# Nanobody mutations against a DUF4242 domain-containing protein

An aspartate on a helix marked the site, a negative charge set among valines, a threonine and a tryptophan. The target was a DUF4242 domain-containing protein from Actinomycetes, and the binder was a nanobody. All structures and binding effects described here were computed, not measured.

Target sequence: MYLAIVTLVPGAATPRQPIDEQVLVDVLWTRVTPTDRIEHISTAVSADVIELGFYVHAENRREADRAARSIGDRACGTVPVLREWRPAPGARDQ

Starting nanobody: DVQLQASGGGSVQAGGSLRLSCVASQNILSFLAMGWYRQVPGSQRERVALIADDNTRYAGSVEGRFTISRDNAKNSIYLQMNNLKPEDSAVYYCRALLTTSYWGQGTQVTVSS

Here is the predicted structure of the unmutated complex.
Amino acid sequence: MYLAIVTLVPGAATPRQPIDEQVLVDVLWTRVTPTDRIEHISTAVSADVIELGFYVHAENRREADRAARSIGDRACGTVPVLREWRPAPGARDQ
Amino acid sequence: DVQLQASGGGSVQAGGSLRLSCVASQNILSFLAMGWYRQVPGSQRERVALIADDNTRYAGSVEGRFTISRDNAKNSIYLQMNNLKPEDSAVYYCRALLTTSYWGQGTQVTVSS
């Protein structure tokens, strides 16, 4: 099992509406499918960043990260409060 | 201001069935999701079942026994509870999810052995 994190950042000039971290967890559960193989979801919400943590039953790190990114993209496309947010670029290193 | 009214609770012997109903004051298609939660005194509310669009999720302890459904024309969701057990005894709450959550008042379910 792998923990895969998707970091969301706001778009330029995005009006931010707060969303409760625990509400977002339950909303995300309604956006995953059995084929995503998610065991647990955690979230952290701040004014500038939303972090989505997915615990994935995957065969390797790459497969887990791909599944988490797919869910993050789906959430941003289908959850109205997240439409002005987008996944950050995959590389967060130096 | 979203209003949710839950009903259908009651007392039943183990192995019995109950059906809970929750009526929303607005079009339920406007919510990100809806669901049922339950609470016993002294514990936090626990998720029982969620519904959004055509997707449903259940707590492992109720899967195969409980069914969540919705009727968009009646702005309602339901929880069909079959093969009830004493550990299912709780106050059941319906919830609508937006940027925050809206809760109905609870309906008591009591299952006696």

Numbering runs sequentially along each chain, not by an antibody scheme. At the start, the target's aspartate, D26, formed salt bridges with the binder's framework R47 and CDR3 R95, and a hydrogen bond with framework Y37. Each step mutated the best design so far, called the parent.

## L to I at position 97

In CDR3, L97 packed against the target's V23, D26 and V27. Changing L to I at position 97 made predicted binding much weaker. The variant had no reliable pose, and the parent stayed. Isoleucine branches closer to the backbone than leucine, a shape that may have fitted the helix poorly.

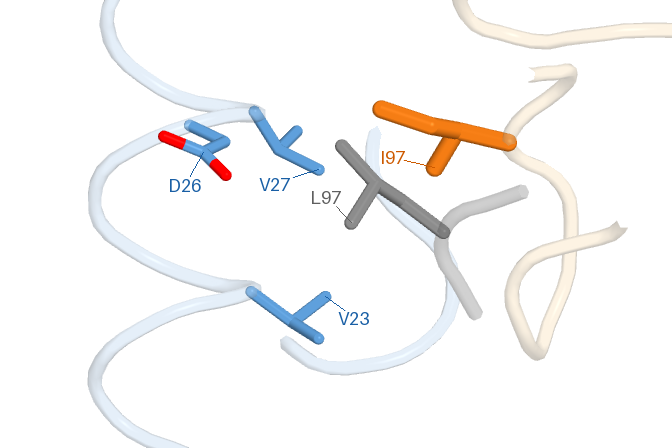
L to I at position 97 beside target V23, D26 and V27, with the old side chain gray, the new one orange and the target's residues blue. Each close-up shows one of several predicted models, with close polar atoms joined by dashes; a bond that most other predictions lack is treated as absent in the text.

## L to Y at position 98

L98, also in CDR3, only grazed the target's I19 and V23. The computed effect of L to Y at position 98 was favorable, and this variant became the parent. Y98 hydrogen-bonded to the target's Q17, which leucine's side chain could not do, and this may explain the gain. Elsewhere, binder L32 gained packing on V81 but lost its backbone hydrogen bond to R31, T99 shifted from V81 to P18, and R47 reached W29.

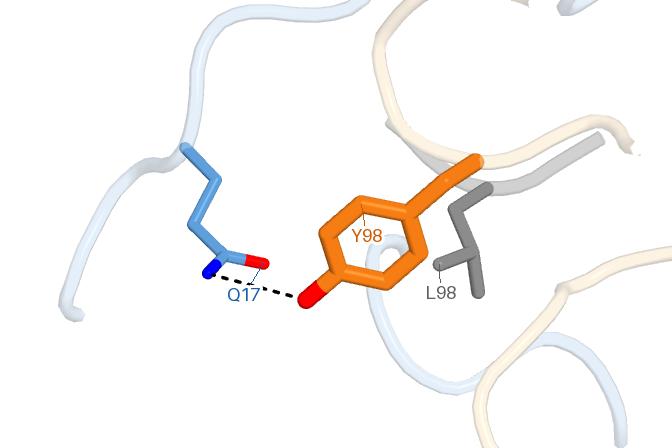
L to Y at position 98, with target Q17.

## S to I at position 101

S101 in CDR3 brushed the target's V23. With S to I applied at position 101, predicted binding was sharply reduced, and the parent stood. No dependable pose emerged. The larger side chain may have crowded the loop or the target.

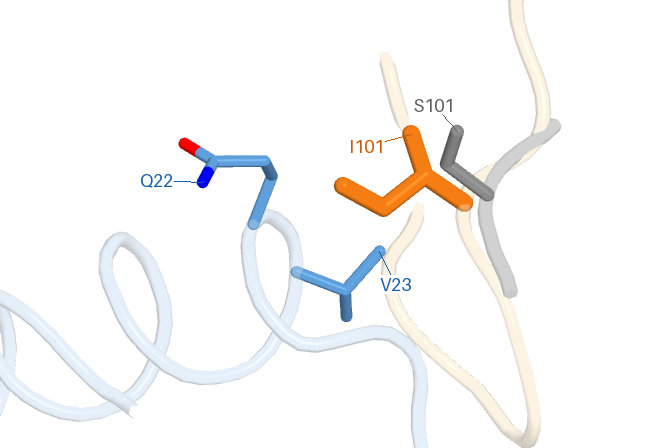
S to I at position 101, laid onto the parent's pose, with target Q22 and V23.

## T to S at position 99

T99 in CDR3 packed on the target's Q17 and P18 and made a backbone-to-backbone hydrogen bond with D20. Changing T to S at position 99 brought a predicted loss of binding, so it was dropped. S99 kept the backbone bond but not the packing, suggesting that threonine's methyl group helped seat the loop. Binder L32 also lost V79, and Y98 lost its bond to Q17.

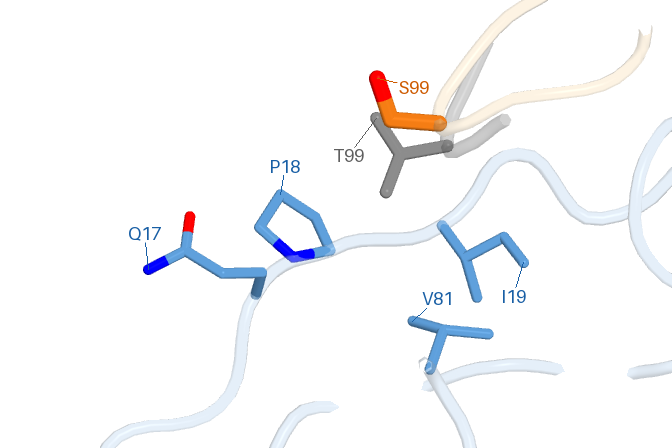
T to S at position 99, with target Q17, P18, I19 and V81.

## L to I at position 32 and T to K at position 100

L32 in CDR1 packed on the target's V27, V79, P80 and V81, while T100 in CDR3 skimmed D20 and V23. With L to I at position 32 and T to K at position 100, the modelled association deteriorated, and neither was kept. I32 held the valines but lost P80, and K100 only grazed V23. Binder Y98 and T99 gained packing on V81, but the bond to Q17 disappeared. Either mutation could have been responsible.

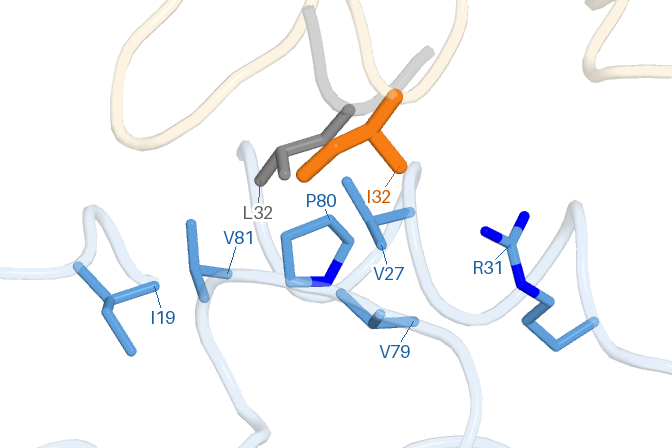
L to I at position 32, with target I19, V27, R31, V79, P80 and V81.

## A to T at position 52 and T to K at position 99

A52 in CDR2 rested on the target's T30, and T99 still met Q17, P18 and D20. Together, A to T at position 52 and T to K at position 99 made computed binding weaker, leaving the parent in place. T52 still packed on T30, whereas K99 kept only the backbone bond to D20. Binder L32 again lost V79, and Y98 lost Q17. The resemblance to the serine variant pointed toward position 99, without clearing position 52.

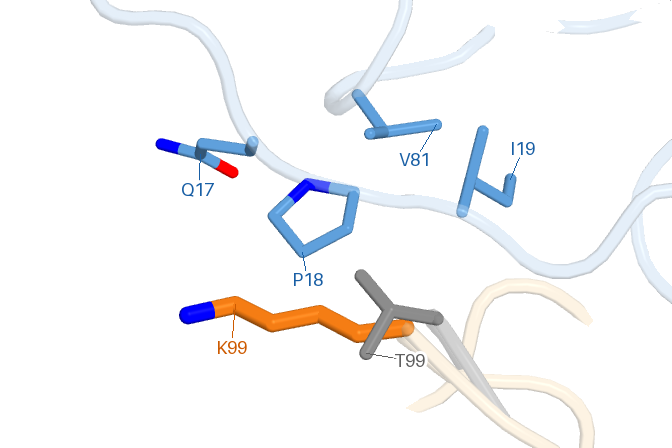
T to K at position 99, with target Q17, P18, I19 and V81.

## L to S at position 29 and R to K at position 57

The binder's L29 in CDR1 had no stable target contact, and R57 in CDR2 packed on the target's W29. The predicted effect of L to S at position 29 with R to K at position 57 was favorable, and both were carried forward. S29 made no steady contact either, while K57 stayed on W29, where a long cationic side chain can suit an aromatic ring. Binder Y98 gained packing on V81, and R47 left W29. These contacts did not reveal which mutation helped.

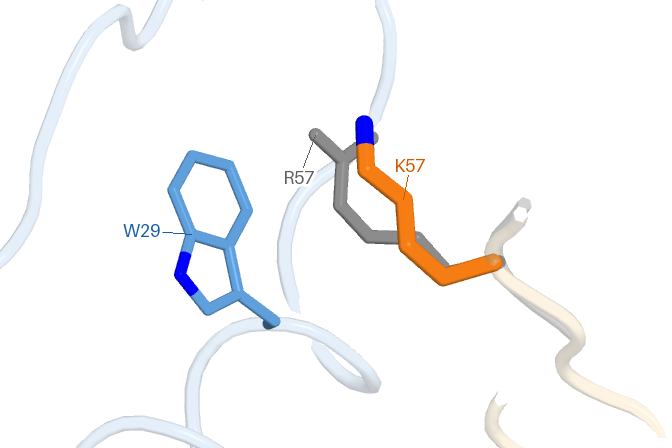
R to K at position 57, with target W29.

## S to N at position 101

S101 still lay at the edge of the target's V23. With S to N applied at position 101, binding was expected to be greatly reduced, and the mutation was discarded. No credible pose was found. Asparagine is polar like serine, so size seemed a likelier problem than hydrophobicity.

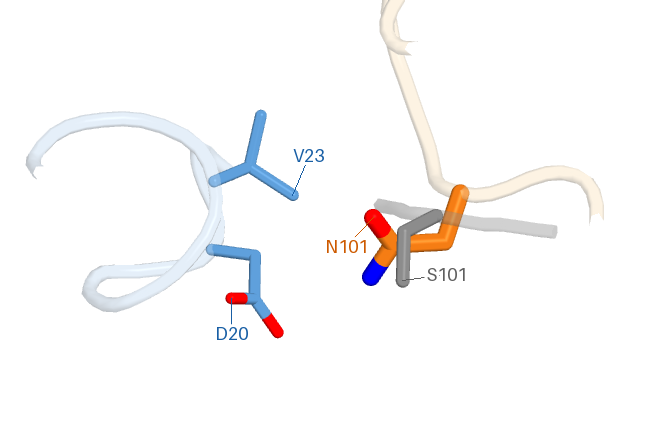
S to N at position 101, with target D20 and V23.

## L to I at position 97 in the updated parent

L97 still covered the target's V23, D26 and V27. Were this parent to take on L to I at position 97, the predicted result would be a large loss of binding. Again there was no reliable pose, and leucine stayed. The intervening mutations had apparently not relaxed the shape requirement.

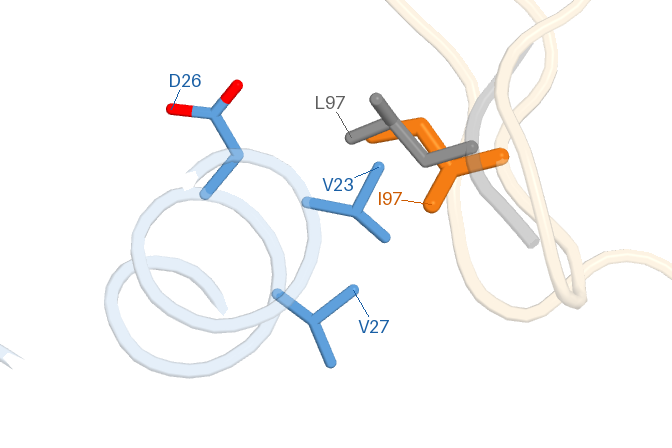
L to I at position 97, with target V23, D26 and V27.

## A to L at position 33

A33 in CDR1 made only glancing contact with the target's T30. With A to L at position 33, the computed association deteriorated severely, so alanine remained. The variant could not be placed with confidence, perhaps because leucine needed more room than the helix left.

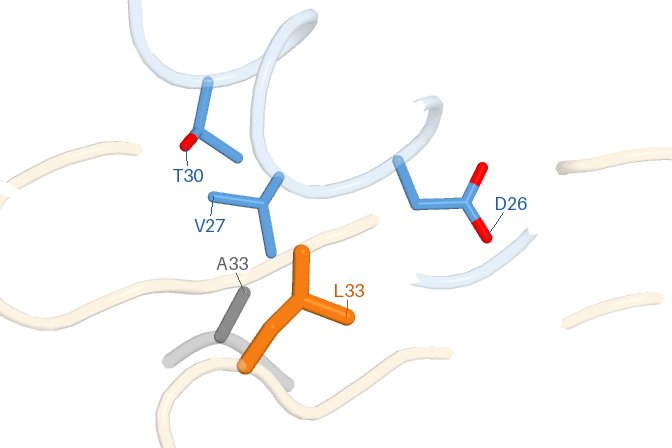
A to L at position 33, with target D26, V27 and T30.

## S to V at position 101

S101 continued to graze the target's V23. Changing S to V at position 101 made predicted binding far weaker, and the parent was unchanged. As with isoleucine and asparagine, no trustworthy pose resulted. All were larger than serine and lacked its hydroxyl, so either feature might have mattered.

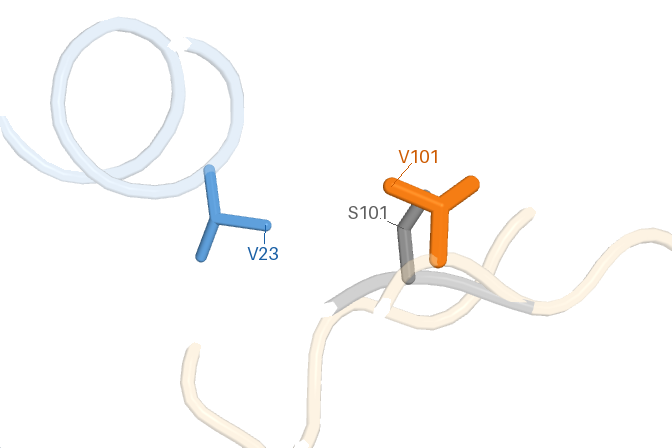
S to V at position 101, with target V23.

## A to K at position 52

A52 packed on the target's T30. The modelled effect of A to K at position 52 was favorable, giving a new parent. K52 also packed on T30, while binder R47 lost its packing against D26. Lysine's long aliphatic stem may have covered T30 better, but no new contact accounted for the gain.

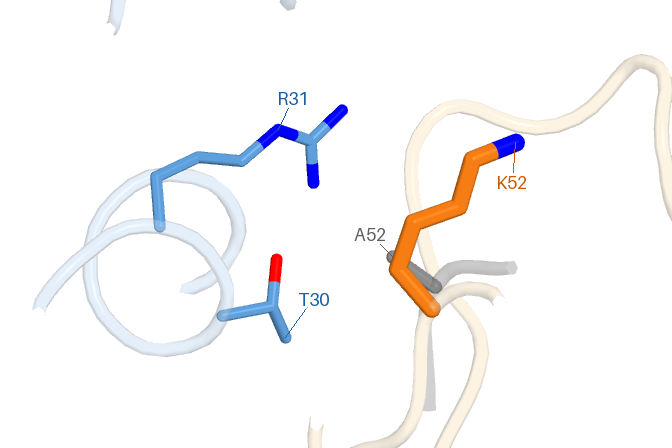
A to K at position 52, with target T30 and R31.

## T to I at position 100

T100 just brushed the target's V23. With T to I applied at position 100, predicted binding was strongly reduced, and threonine was retained. I100 brushed V23 in the same way, so the contacts left the loss unexplained.

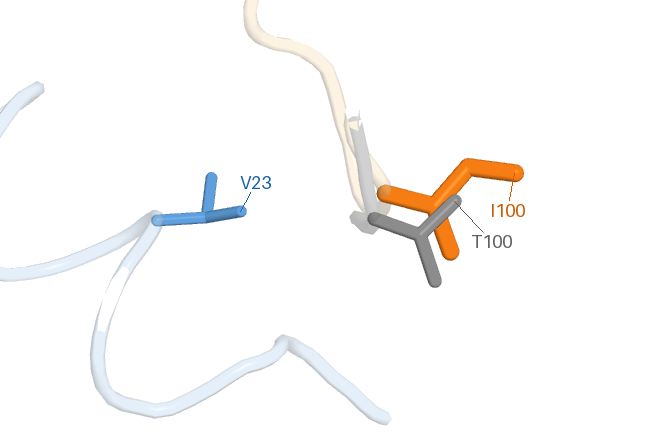
T to I at position 100, with target V23.

## K to G at position 52 and L to I at position 97

K52 lay on the target's T30, and L97 on V23, D26 and V27. Combining K to G at position 52 with L to I at position 97 brought a large computed loss of binding, and neither was adopted. No dependable pose emerged. Isoleucine alone had done the same in earlier parents, so little could be learned about glycine.

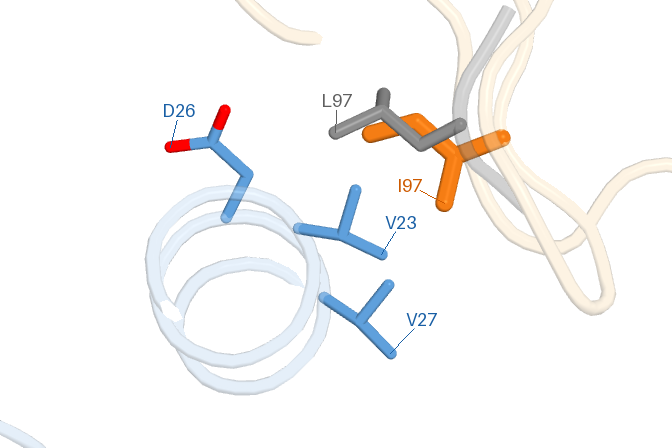
L to I at position 97, with target V23, D26 and V27.

## R to L at position 95 and Y to V at position 98

R95 formed a salt bridge with the target's D26, while Y98 by now only grazed I19 and V23. With R to L at position 95 and Y to V at position 98, the predicted association deteriorated sharply, and the parent stood. The variant had no reliable pose. Removing a charged partner of D26 was a plausible cause, though neither mutation was tested alone.

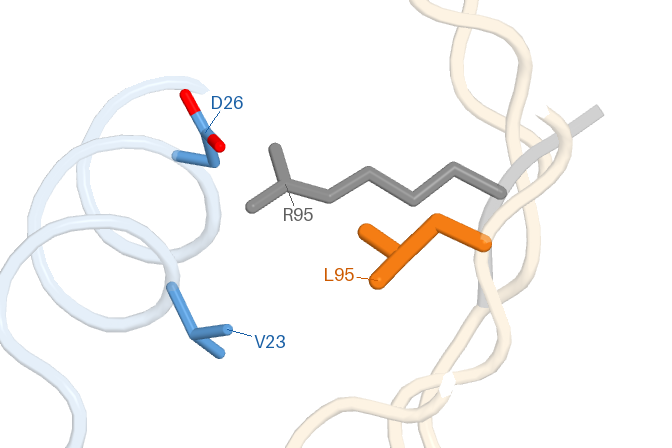
R to L at position 95, with target V23 and D26.

## K to H at position 52 and T to M at position 100

K52 packed on the target's T30, and T100 skimmed V23. K to H at position 52 with T to M at position 100 made predicted binding about the same, so the parent was kept. H52 packed on T30 and R31 and hydrogen-bonded to R31, while M100 packed on D20. The added contacts brought no net gain, and the mutations may have offset each other.

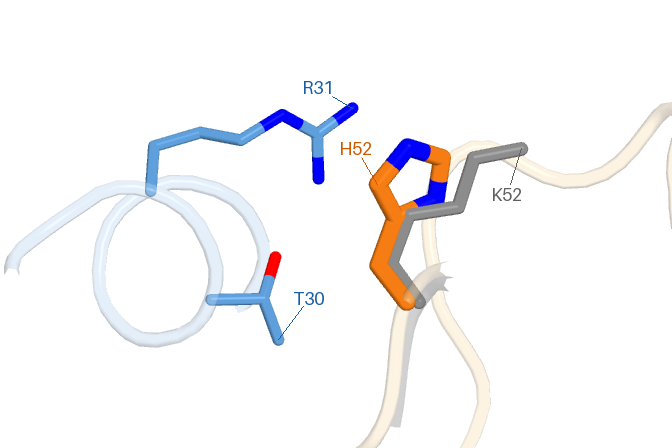
K to H at position 52, with target T30 and R31.

## The resulting design

The best design carried L to S at position 29, A to K at position 52, R to K at position 57 and L to Y at position 98. It was predicted to bind far better than the start, with a confidently modelled interface.

Final nanobody: DVQLQASGGGSVQAGGSLRLSCVASQNISSFLAMGWYRQVPGSQRERVALIKDDNTKYAGSVEGRFTISRDNAKNSIYLQMNNLKPEDSAVYYCRALYTTSYWGQGTQVTVSS

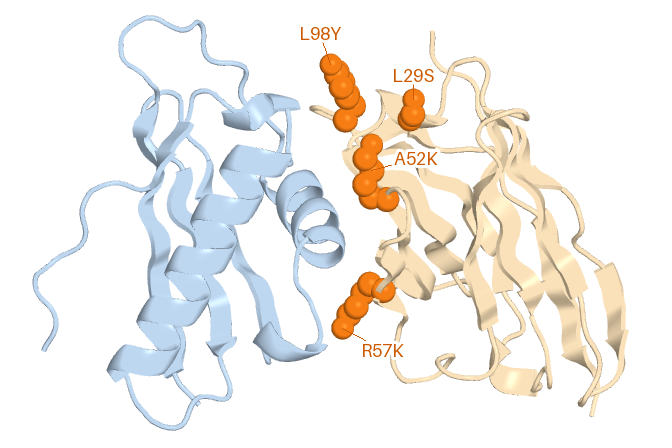
The whole final complex, with the target pale blue, the binder pale orange and the side chains that differ from the start as orange spheres.

## What this target wants from a binder

The predictions favored surrounding the target's D26 with the binder's R47, R95 and Y37, which offered positive charge and a hydrogen bond. Around that center they favored leucines: L97 on V23, D26 and V27, L50 on D26 and T30, and L32 on V27, V79 and P80. Of these anchors, only L97 was tested alone.

At the edges, they favored lysine at position 52 over T30, a long cationic side chain at 57 against W29, and threonine at 99, whose backbone bonded to D20. Tyrosine was preferred to leucine at 98, although its bond to Q17 did not persist.

The computed outcomes argued against isoleucine at 97 or 100, leucine at 33 and larger replacements for S101. A residue that scarcely touched the target was not necessarily free to change.